Lecture Notes: Binding a Nanobody to an Acidic, Tryptophan-Bearing Face of a Cupin Protein

The most distinctive residue of this site is a tryptophan on a strand, a broad aromatic surface with acidic side chains close by. The target is a cupin domain-containing protein from Microbacterium, and the sequence shown may be one domain of it. Cupins are built around a small beta-barrel. The binder is a nanobody of 113 residues. The structures here are computed, and so are the verdicts on binding: they come from predicted interfaces, not from measured affinities.

Target sequence: MSSVDARSGEELVHRVLAGRERAALVDSPACFVGIKAFAPGEVFENHLHEHYDEFLAVLTGEVVVWQGRASRTALAAGTSILCPRGAHHRVSNERDEPASVLYVKTPYVADDTQWVEWTPEADR

Starting binder sequence: DVQLVESGGGLVQPGGSLRLSCAASESILSKNPMAWYRQGPGEQRELVAVIWISGSTRYADSVKGRFTISRDNAKNMVYLLMSNLRPEDTAVYYCNRLNGEPWGQGTQVTVSS

In silico complex, binder last:
């Protein structure tokens, strides 16, 4: 069975999040693992992490990830991307359906987000 | 426990004005861009305005020219001045650090004639 049952995956993500927009699964110095829901049109604005890499895997729906100012990647459910430390990235749900993303920060250091003011519109 | 408290909502006629307030801790304001979001009936929560640490601002197209976000770090406050309000601005308004959680209760703004 190669197809992903989006309803089944959506039910699992819904159960883990339990109505929240984020849920932590692992919180340790080795790594932090969480799930974030993205409502239609929601954007996690441009930022970087100085001390950890961030791996993103789409569980349901689709998000767009910008890496730097020029690299745009659309990620469907079942796909993933690595966001290396020191390089900024921006994540958006450009669809009119919800999405959810599992994220892994490793090695984990709390409060390691630096916001970088940029949007794709700024370069147009 | 919660460091963000929204206030200032209410019932207002079309064309009117309101100023929303957000009390936030000094540590949040000094380290984070701040934002206002809103969620209307049957809608998803949407970003309305951002104020970056630099003081630069960005607005949703639907509110440009009508809304102004500002911050007063000395008073630990973030504001949203809403002018020329329209019925479609009716929503619960939330303050948060950019991309932050958890969410507060928000403050209801209702625009009706």
């Amino acid at each position: 069975m190669s197809s992903v049952d989006a309803r089944s995956g959506e039910e699992l993500v819904h159960r883990v999040l339990a109505g929240r927009e984020r849920a932590a699964l692992v919180d340790s110095p080795a790594c932090f693992v969480g799930i974030k829901a993205f409502a239609p049109g929601e954007v996690f604005e441009n930022h970087l992490h100085e001390h950890y890499d961030e791996f993103l895997a789409v569980l349901t729906g689709e998000v767009v990830v910008w890496q730097g100012r020029a690299s745009r990647t659309a990620l469907a459910a079942g796909t993933s991307i690595l966001c290396p430390r020191g390089a900024h990235h921006r994540v958006s749900n450009e669809r009119d359906e919800p999405a959810s993303v599992l994220y892994v920060k490793t090695p984990y250091v709390a409060d390691d987000t630096q916001w970088v003011e940029w949007t794709p519109e700024a370069d147009r | 426990d919660v460091q963000l408290v929204e206030s200032g909502g209410g019932l207002v006629q079309p064309g009117g004005s309101l100023r929303l307030s957000c009390a936030a801790s000094e540590s949040i304001l000094s380290k984070n861009p701040m934002a206002w979001y809103r969620q209307g009936p049957g809608e998803q929560r949407e970003l309305v305005a951002v104020i970056w640490i630099s003081g630069s601002t960005r607005y949703a197209d639907s509110v440009k020219g009508r809304f102004t976000i500002s911050r007063d770090n000395a008073k630990n406050m973030v504001y949203l001045l809403m002018s020329n309000l329209r019925p479609e601005d009716t929503a619960v308004y939330y303050c948060n650090r950019l991309n932050g959680e958890p969410w507060g209760q928000g403050t209801q703004v209702t625009v009706s004639s």

The tryptophan is the target's Trp115. Around it lie the target's Glu45 and Glu117, with Phe44 and Val43 on neighboring strand positions and Glu21 and Arg22 further along. In the starting design, the binder's Pro33 (CDR1), Trp52 (CDR2), and Leu98 and Asn99 (CDR3) all rest against Trp115. The binder's Arg58 (CDR2) pairs with Glu45, while its Arg45 (framework) pairs with Glu21. Its Glu101 (CDR3) pairs with Arg22. Two more framework residues help at the edge: Gln44 lies against the target's Ala39 and Pro40, and Trp103 against Glu21. In each round below, mutations are made to the working design, which changes only when a variant is predicted to do better.

Round 1. The mutations are S54K/R58N, both in CDR2. Ser54 only grazes the target's Glu117. Arg58 forms a salt bridge with Glu45 and lies against Thr119, though it also sits near the target's Arg90, a like charge. In the S54K/R58N variant, the predicted interaction with the target is weakened, and the starting design remains the working design. Neither new side chain is placed with confidence. One plausible factor is that Asn, being neutral, cannot replace the salt bridge to Glu45, but the two changes are not separated.

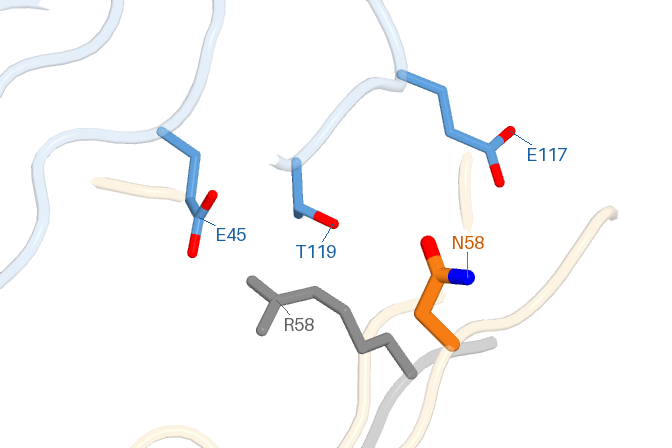
Close-up of R58N, with the old side chain in gray, the new one in orange and the target's Glu45, Glu117 and Thr119 in blue. Here and below, any dashes link polar atoms that lie close in one sampled model; the text follows the consensus of the predictions, so the two can differ.

Round 2. The mutations are S56N/L98Y. Ser56, in CDR2, has only a marginal contact with the target's Glu117. Leu98, in CDR3, rests against Glu45 and Trp115. The binder is altered by S56N/L98Y, and its predicted grip on the target is tightened, so this variant becomes the working design. Asn56 now hydrogen-bonds to Glu117. Tyr98 keeps the old contacts and adds side-chain hydrogen bonds to the backbone of Val43 and Glu45. Elsewhere, Arg45 loses its salt bridge with Glu21 and Glu101 lets go of Arg22, while Asn99 now reaches Arg22 through its side chain and Gln44 bonds to the backbone of Gly19. The new polar groups probably help, though the pair shares the credit.

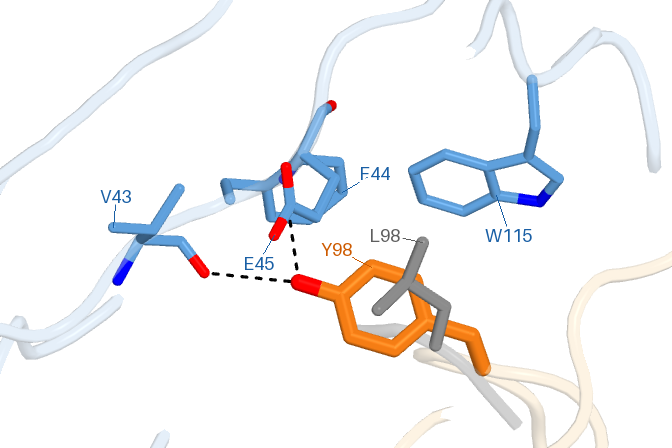
Close-up of L98Y, showing the target's Val43, Phe44, Glu45 and Trp115.

Round 3. The mutation is Y98L, which restores the original residue at 98 while Asn56 stays. Tyr98 hydrogen-bonds to the backbone of the target's Val43 and Glu45 and lies against Glu45 and Trp115. Our model estimates that Y98L diminishes binding, and Tyr98 stays in the working design. The placement of Leu98 is uncertain. Leu has no hydroxyl and cannot make those hydrogen bonds, which is a likely reason for the drop.

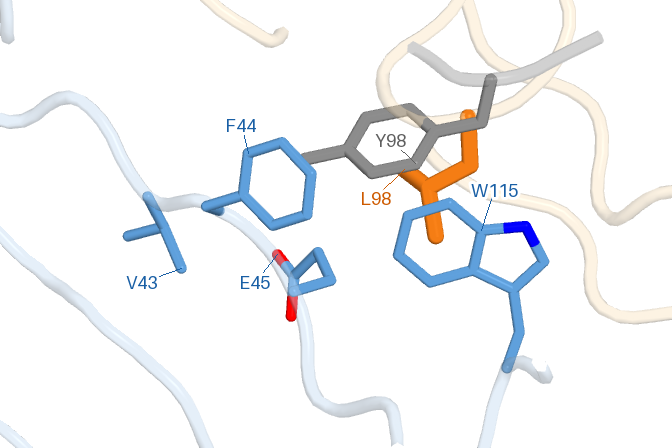
Close-up of Y98L, showing the target's Val43, Phe44, Glu45 and Trp115.

Round 4. The mutation is E101Y, in CDR3. In the working design, Glu101 has no lasting contact with the target. For variant E101Y, target affinity versus the working design is predicted to be lower, and Glu101 is kept. Tyr101 finds no lasting contact either, so the contacts do not explain the loss.

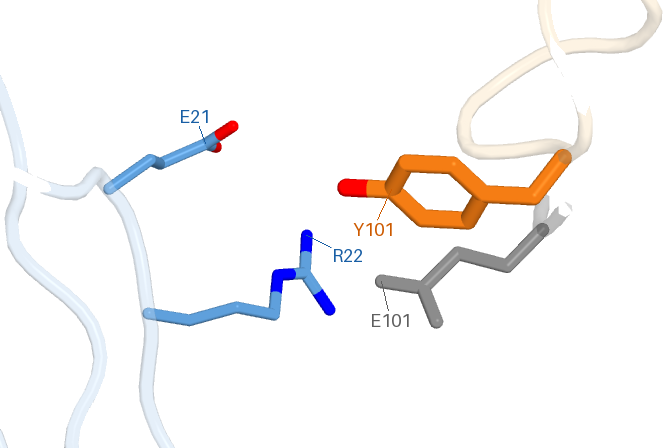
Close-up of E101Y, showing the target's Glu21 and Arg22.

Round 5. The mutations are W52Y/E101Y. Trp52, in CDR2, lies against three target residues, Glu45, Trp115 and Glu117, whereas Glu101 still touches nothing steadily. As a result of W52Y/E101Y, predicted affinity toward the target is lost by a wide margin, and the working design stands. Neither tyrosine is confidently placed. Tyr is smaller than Trp and may cover less of the surface around Trp115, but this pair alone cannot show which change matters more.

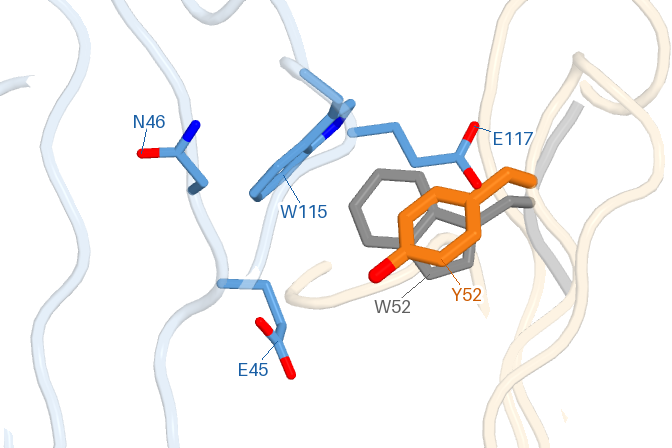
Close-up of W52Y, showing the target's Glu45, Asn46, Trp115 and Glu117.

Round 6. The mutation is W52Y alone, at the same Trp52 resting on the target's Glu45, Trp115 and Glu117. Variant W52Y gives a large loss in predicted affinity, and Trp52 is retained. The new side chain's position is again unclear. With no second mutation to blame, the loss belongs to position 52, and the smaller aromatic ring is a reasonable suspect in this setting.

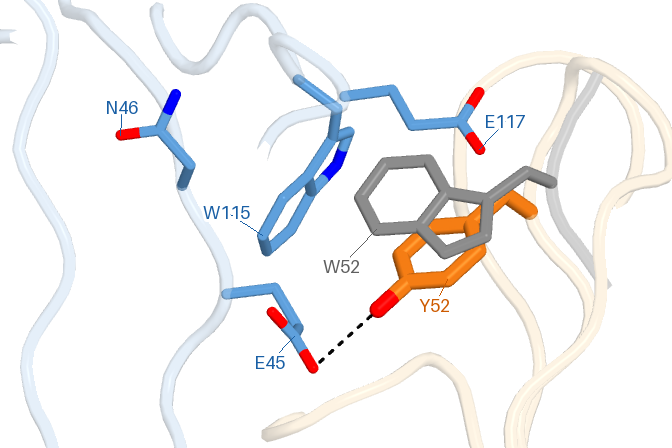
Close-up of W52Y as a single mutation, showing the target's Glu45, Asn46, Trp115 and Glu117.

Round 7. The mutations are W52Y/E101G. Trp52 has the same three target neighbors, and Glu101 has no lasting partner. In the W52Y/E101G variant, the predicted interaction with the target is greatly weakened, so the working design does not change. Neither replacement is reliably positioned. W52Y alone already carries a large predicted penalty, so this round says little about Gly101.

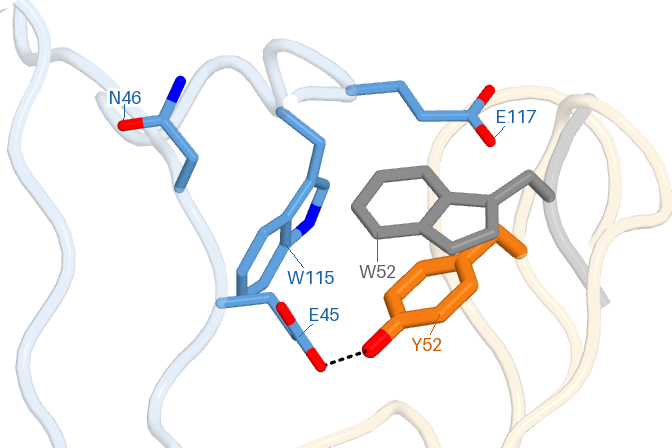
Close-up of W52Y from the W52Y/E101G variant, showing the target's Glu45, Asn46, Trp115 and Glu117.

Round 8. The mutations are N56S/E101Y. Asn56 hydrogen-bonds to the target's Glu117, and Glu101 remains without a steady contact. The binder is altered by N56S/E101Y, and its predicted grip on the target is loosened; Asn56 and Glu101 both stay. Ser56 still hydrogen-bonds to Glu117, and Tyr101 still finds no firm contact. The listed contacts therefore offer no clear reason, although E101Y is also predicted to be unfavorable by itself.

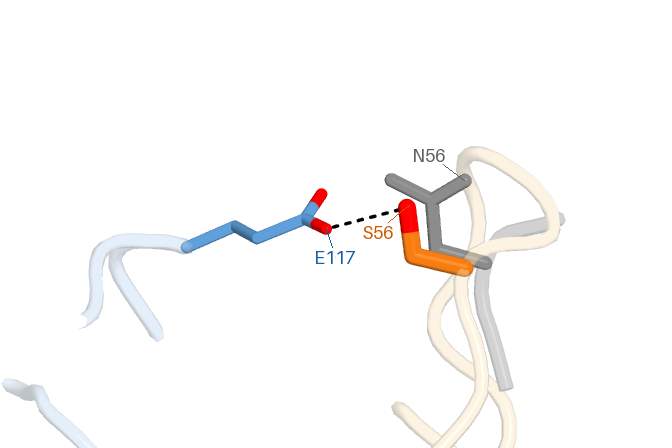
Close-up of N56S, showing the target's Glu117.

Round 9. The mutations are N56D/R58Y. Asn56 hydrogen-bonds to the target's Glu117, while Arg58 lies against Glu45 and forms a salt bridge with it. Our model estimates that N56D/R58Y strongly diminishes binding, and the working design is unchanged. Neither new residue has a dependable position. The likely problem is charge: Asp brings a negative group toward an acidic neighbor, and Tyr gives up the positive one.

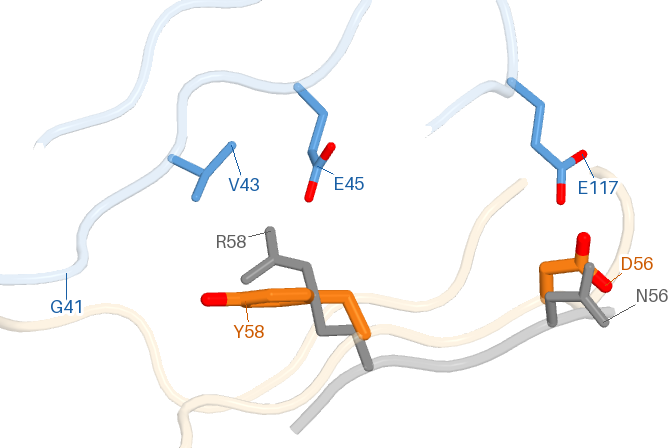
Close-up of N56D and R58Y, showing the target's Gly41, Val43, Glu45 and Glu117.

Round 10. The mutations are R58E/Y98F. Arg58 pairs with the target's Glu45. Tyr98 hydrogen-bonds to the backbone of Val43 and Glu45 and rests on Glu45 and Trp115. For variant R58E/Y98F, target affinity versus the working design is predicted to be far lower, and neither mutation is adopted. The model gives no trustworthy placement for either. Glu58 would put like charges together near Glu45, and Phe98 lacks the tyrosine hydroxyl; either could contribute.

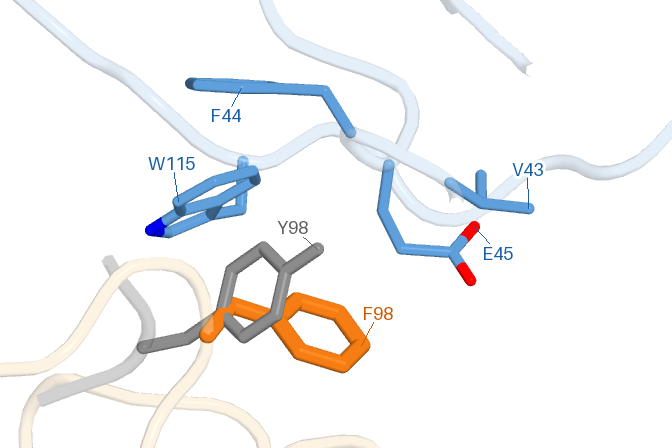
Close-up of Y98F, showing the target's Val43, Phe44, Glu45 and Trp115.

Round 11. The mutations are S54K/N99Y. Ser54 now hydrogen-bonds to the target's Glu117. Asn99 hydrogen-bonds to Arg22 and lies against Phe44 and Trp115. As a result of S54K/N99Y, predicted affinity toward the target is lost, and heavily; Ser54 and Asn99 remain. Both new side chains are left without a clear position. Tyr is much larger than Asn and may not fit the same space, though Lys54 could share the blame.

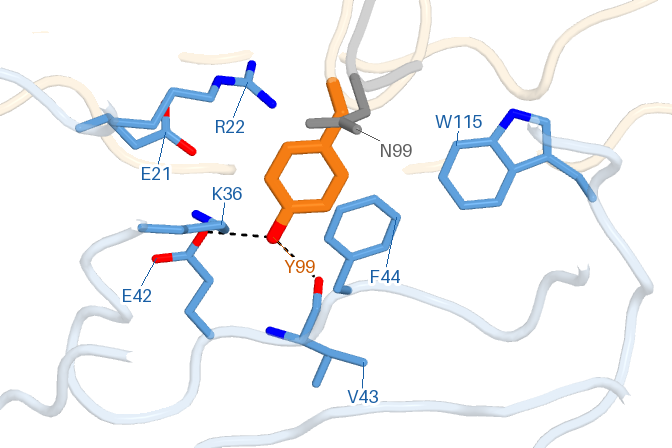
Close-up of N99Y, showing the target's Glu21, Arg22, Lys36, Glu42, Val43, Phe44 and Trp115.

Round 12. The mutation is K31Q, in CDR1. Lys31 makes only slight contact with the target's Trp115. Variant K31Q gives a large loss in predicted affinity, and Lys31 stays. Gln31 has no confident placement. So small a contact does not account for so large a drop; the loss of a positive charge is the obvious chemical difference, but its role here is unknown.

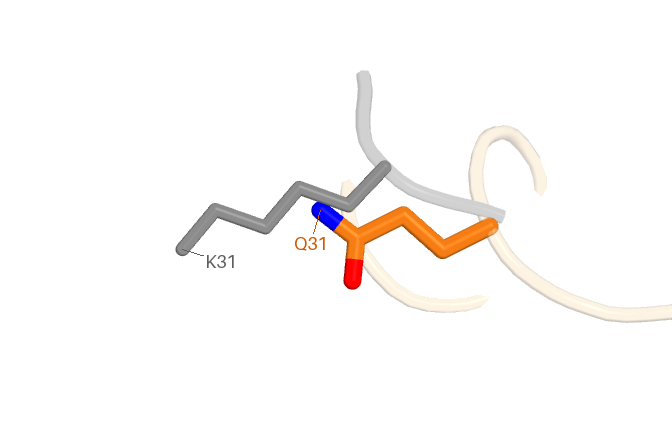
Close-up of K31Q, where no target residue is close enough to be drawn.

Round 13. The mutations are Y98L/E101Y, the changes of rounds 3 and 4 made together. Tyr98 has its hydrogen bonds to the backbone of the target's Val43 and Glu45 and its contacts with Glu45 and Trp115; Glu101 has no steady partner. In the Y98L/E101Y variant, the predicted interaction with the target is strengthened, and this becomes the working design. The binder shifts on the target. Leu98 rests on Glu45, while Tyr101 lies against Glu21 and Arg22 and hydrogen-bonds to the backbone of Glu21. Arg45 regains its salt bridge with Glu21, Arg58 reaches Thr119 and Gln44 touches Pro40. In exchange, Gln44 loses Gly19, Trp52 loses Glu45 and Asn99 loses its side-chain bond to Arg22. Each mutation alone is predicted to hurt, so the benefit appears to depend on the combination, perhaps through the new pose.

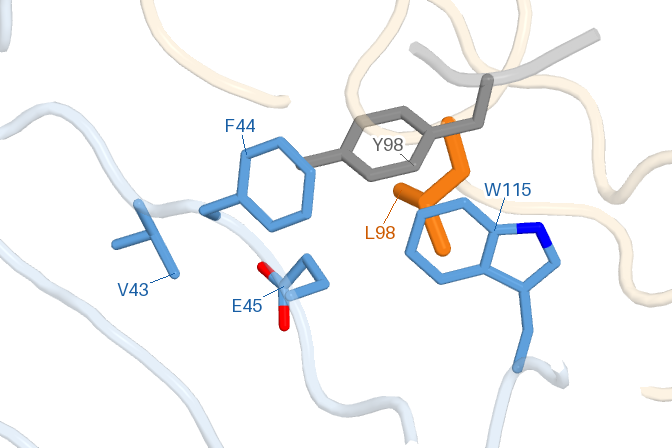
Close-up of Y98L, showing the target's Val43, Phe44, Glu45 and Trp115.

Round 14. The mutations are S54T/Y101F. Ser54 merely brushes the target's Glu117. Tyr101 lies on Glu21 and Arg22 and hydrogen-bonds to the backbone of Glu21. The binder is altered by S54T/Y101F, and its predicted grip on the target is loosened severely; the working design holds. Thr54 gains a hydrogen bond to Glu117, but Phe101 touches only Arg22. Phe has no hydroxyl with which to hold the Glu21 backbone, and that probably contributes.

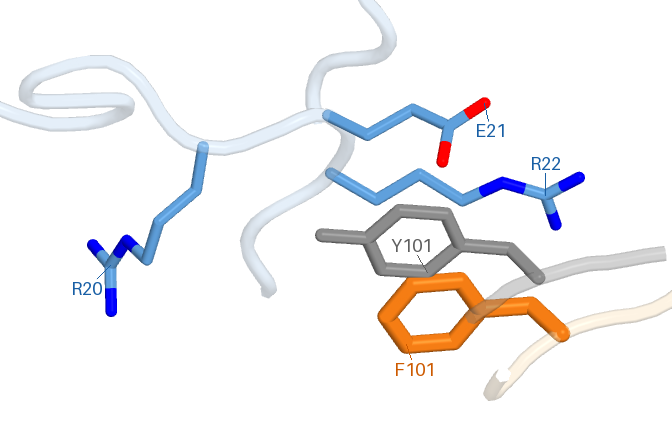
Close-up of Y101F, showing the target's Arg20, Glu21 and Arg22.

Round 15. The mutations are W52H/R58H. Trp52 now lies against the target's Trp115, Val116 and Glu117. Arg58 pairs with Glu45 and rests on Thr119. Our model estimates that W52H/R58H diminishes binding, and both original residues are kept. His52 retains only Glu117, and His58 has no lasting contact. Histidine is smaller than either residue it replaces, which fits the lost contacts.

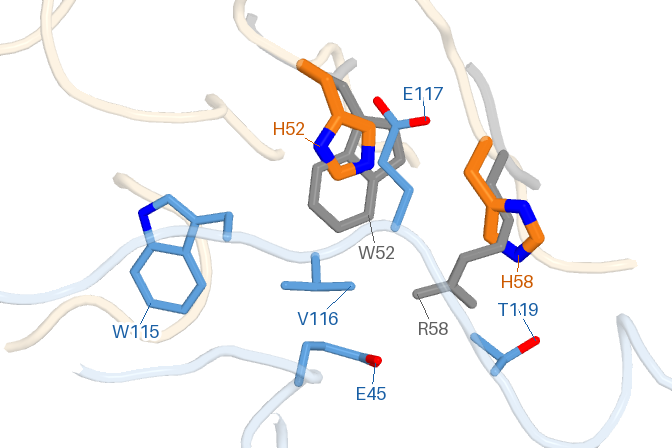
Close-up of W52H and R58H, showing the target's Glu45, Trp115, Val116, Glu117 and Thr119.

Round 16. The mutations are G100P/Y101M. Gly100 has a faint contact with the target's Arg22, and Tyr101 has its hydrogen bond to the Glu21 backbone and its contacts with Glu21 and Arg22. For variant G100P/Y101M, target affinity versus the working design is predicted to be far lower, and Gly100 and Tyr101 stay. Neither new residue is confidently placed. Met lacks the hydroxyl, and Pro is more rigid than Gly, so either change could disturb this part of CDR3.

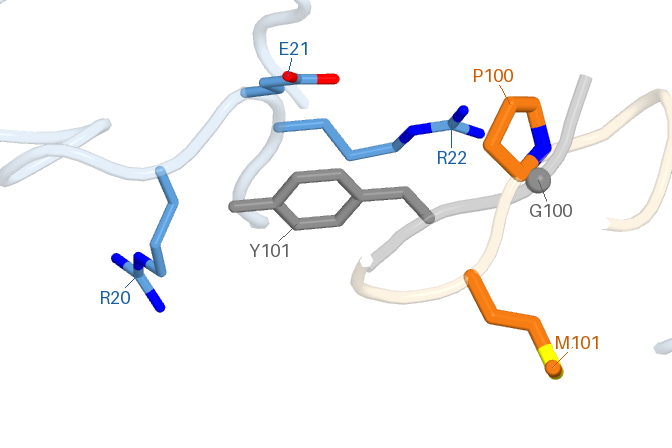
Close-up of G100P and Y101M, with the variant laid onto the earlier design's pose and the target's Arg20, Glu21 and Arg22 shown.

Round 17. The mutation is W52Y, now tested with Leu98 and Tyr101 present. Trp52 lies against the target's Trp115, Val116 and Glu117. As a result of W52Y, predicted affinity toward the target is gained, and Tyr52 enters the working design. Tyr52 touches only Glu117, and Asn56 loses some of its contact with that same residue. Fewer contacts do not explain a gain. The same mutation is predicted to be very harmful in round 6, so its value seems to depend on the surrounding design and pose.

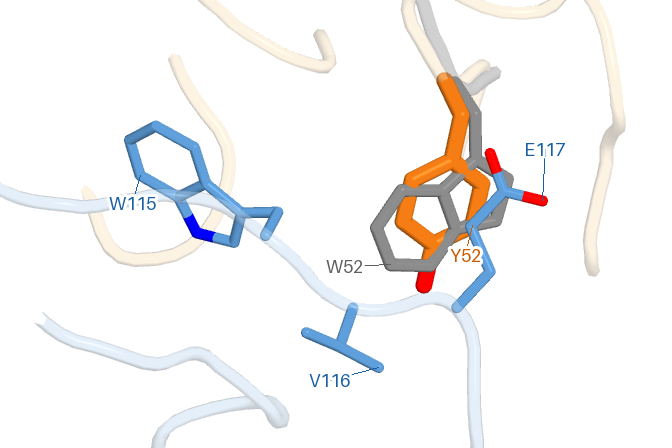
Close-up of W52Y, showing the target's Trp115, Val116 and Glu117.

Round 18. The mutations are Y52M/R58K. Tyr52 rests on the target's Glu117, and Arg58 pairs with Glu45 and touches Thr119. Variant Y52M/R58K gives a large loss in predicted affinity, and the working design is kept. Neither side chain settles into a clear position. Met removes the aromatic ring, while Lys keeps the positive charge, so lost charge cannot be the explanation; the contributions remain unseparated.

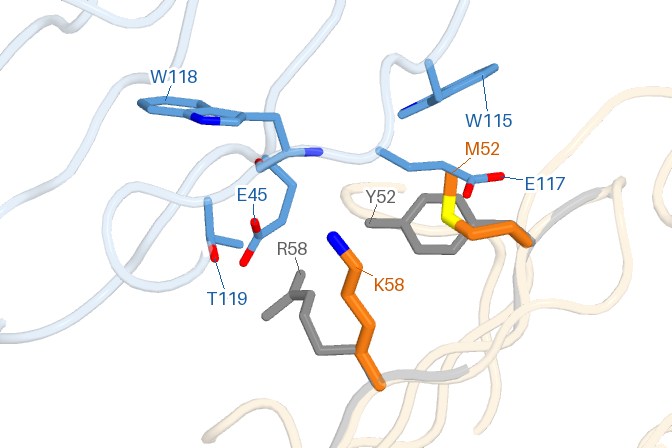
Close-up of Y52M and R58K, with the variant laid onto the earlier design's pose and the target's Glu45, Trp115, Glu117, Trp118 and Thr119 shown.

The best design overall is the round 17 variant, predicted to bind far better than the start. It differs from the start by S56N, W52Y and E101Y; position 98 has returned to its original Leu. Confidence in its modelled interface is moderate.

Final binder sequence: DVQLVESGGGLVQPGGSLRLSCAASESILSKNPMAWYRQGPGEQRELVAVIYISGNTRYADSVKGRFTISRDNAKNMVYLLMSNLRPEDTAVYYCNRLNGYPWGQGTQVTVSS

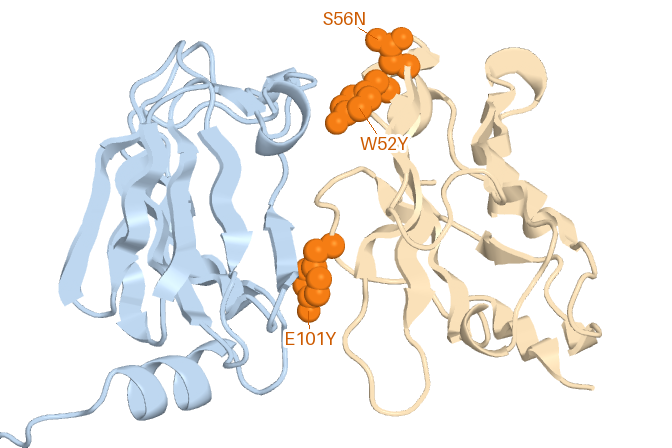
The whole final complex, with the target in pale blue, the binder in pale orange and the side chains that differ from the start as orange spheres.

What does this target want from a binder? The predictions favor a positive charge facing the target's Glu45. Arg58 supplies it, and Asn, Tyr, Glu, His and Lys there all appear in weaker variants, although always beside another mutation. Lys's failure hints that charge alone may not be enough. Near Glu117, small polar residues serve in the final model: Ser54 and Asn56 both hydrogen-bond to it. Lys54, Thr54 and Asp56 occur only in losing pairs, so caution is wiser than a firm rule.

In CDR3, positions 98 and 101 should be designed together. Tyr98 is favored with Glu101, and Leu98 with Tyr101. In the final pose, Tyr101 offers both an aromatic ring and a hydroxyl to the Glu21 and Arg22 region; Phe and Met there come with losses, again in pairs. Asn99 is best left small and polar, since its backbone bonds to Arg22 and its side chain to the backbone of Glu45, though Tyr99 is tested only with S54K. Position 52 favors an aromatic residue, but whether Trp or Tyr is better depends on the rest of the design.

Pro33 against Trp115, and the framework trio of Gln44, Arg45 and Trp103 near Ala39, Pro40 and Glu21, complete the interface. None of these four is varied, so their importance is inferred from contacts alone. Lys31 deserves to be kept even though its contacts do not say why. Above all, avoid placing negative charge near Glu45 or Glu117, and retest a rejected mutation once the pose has changed.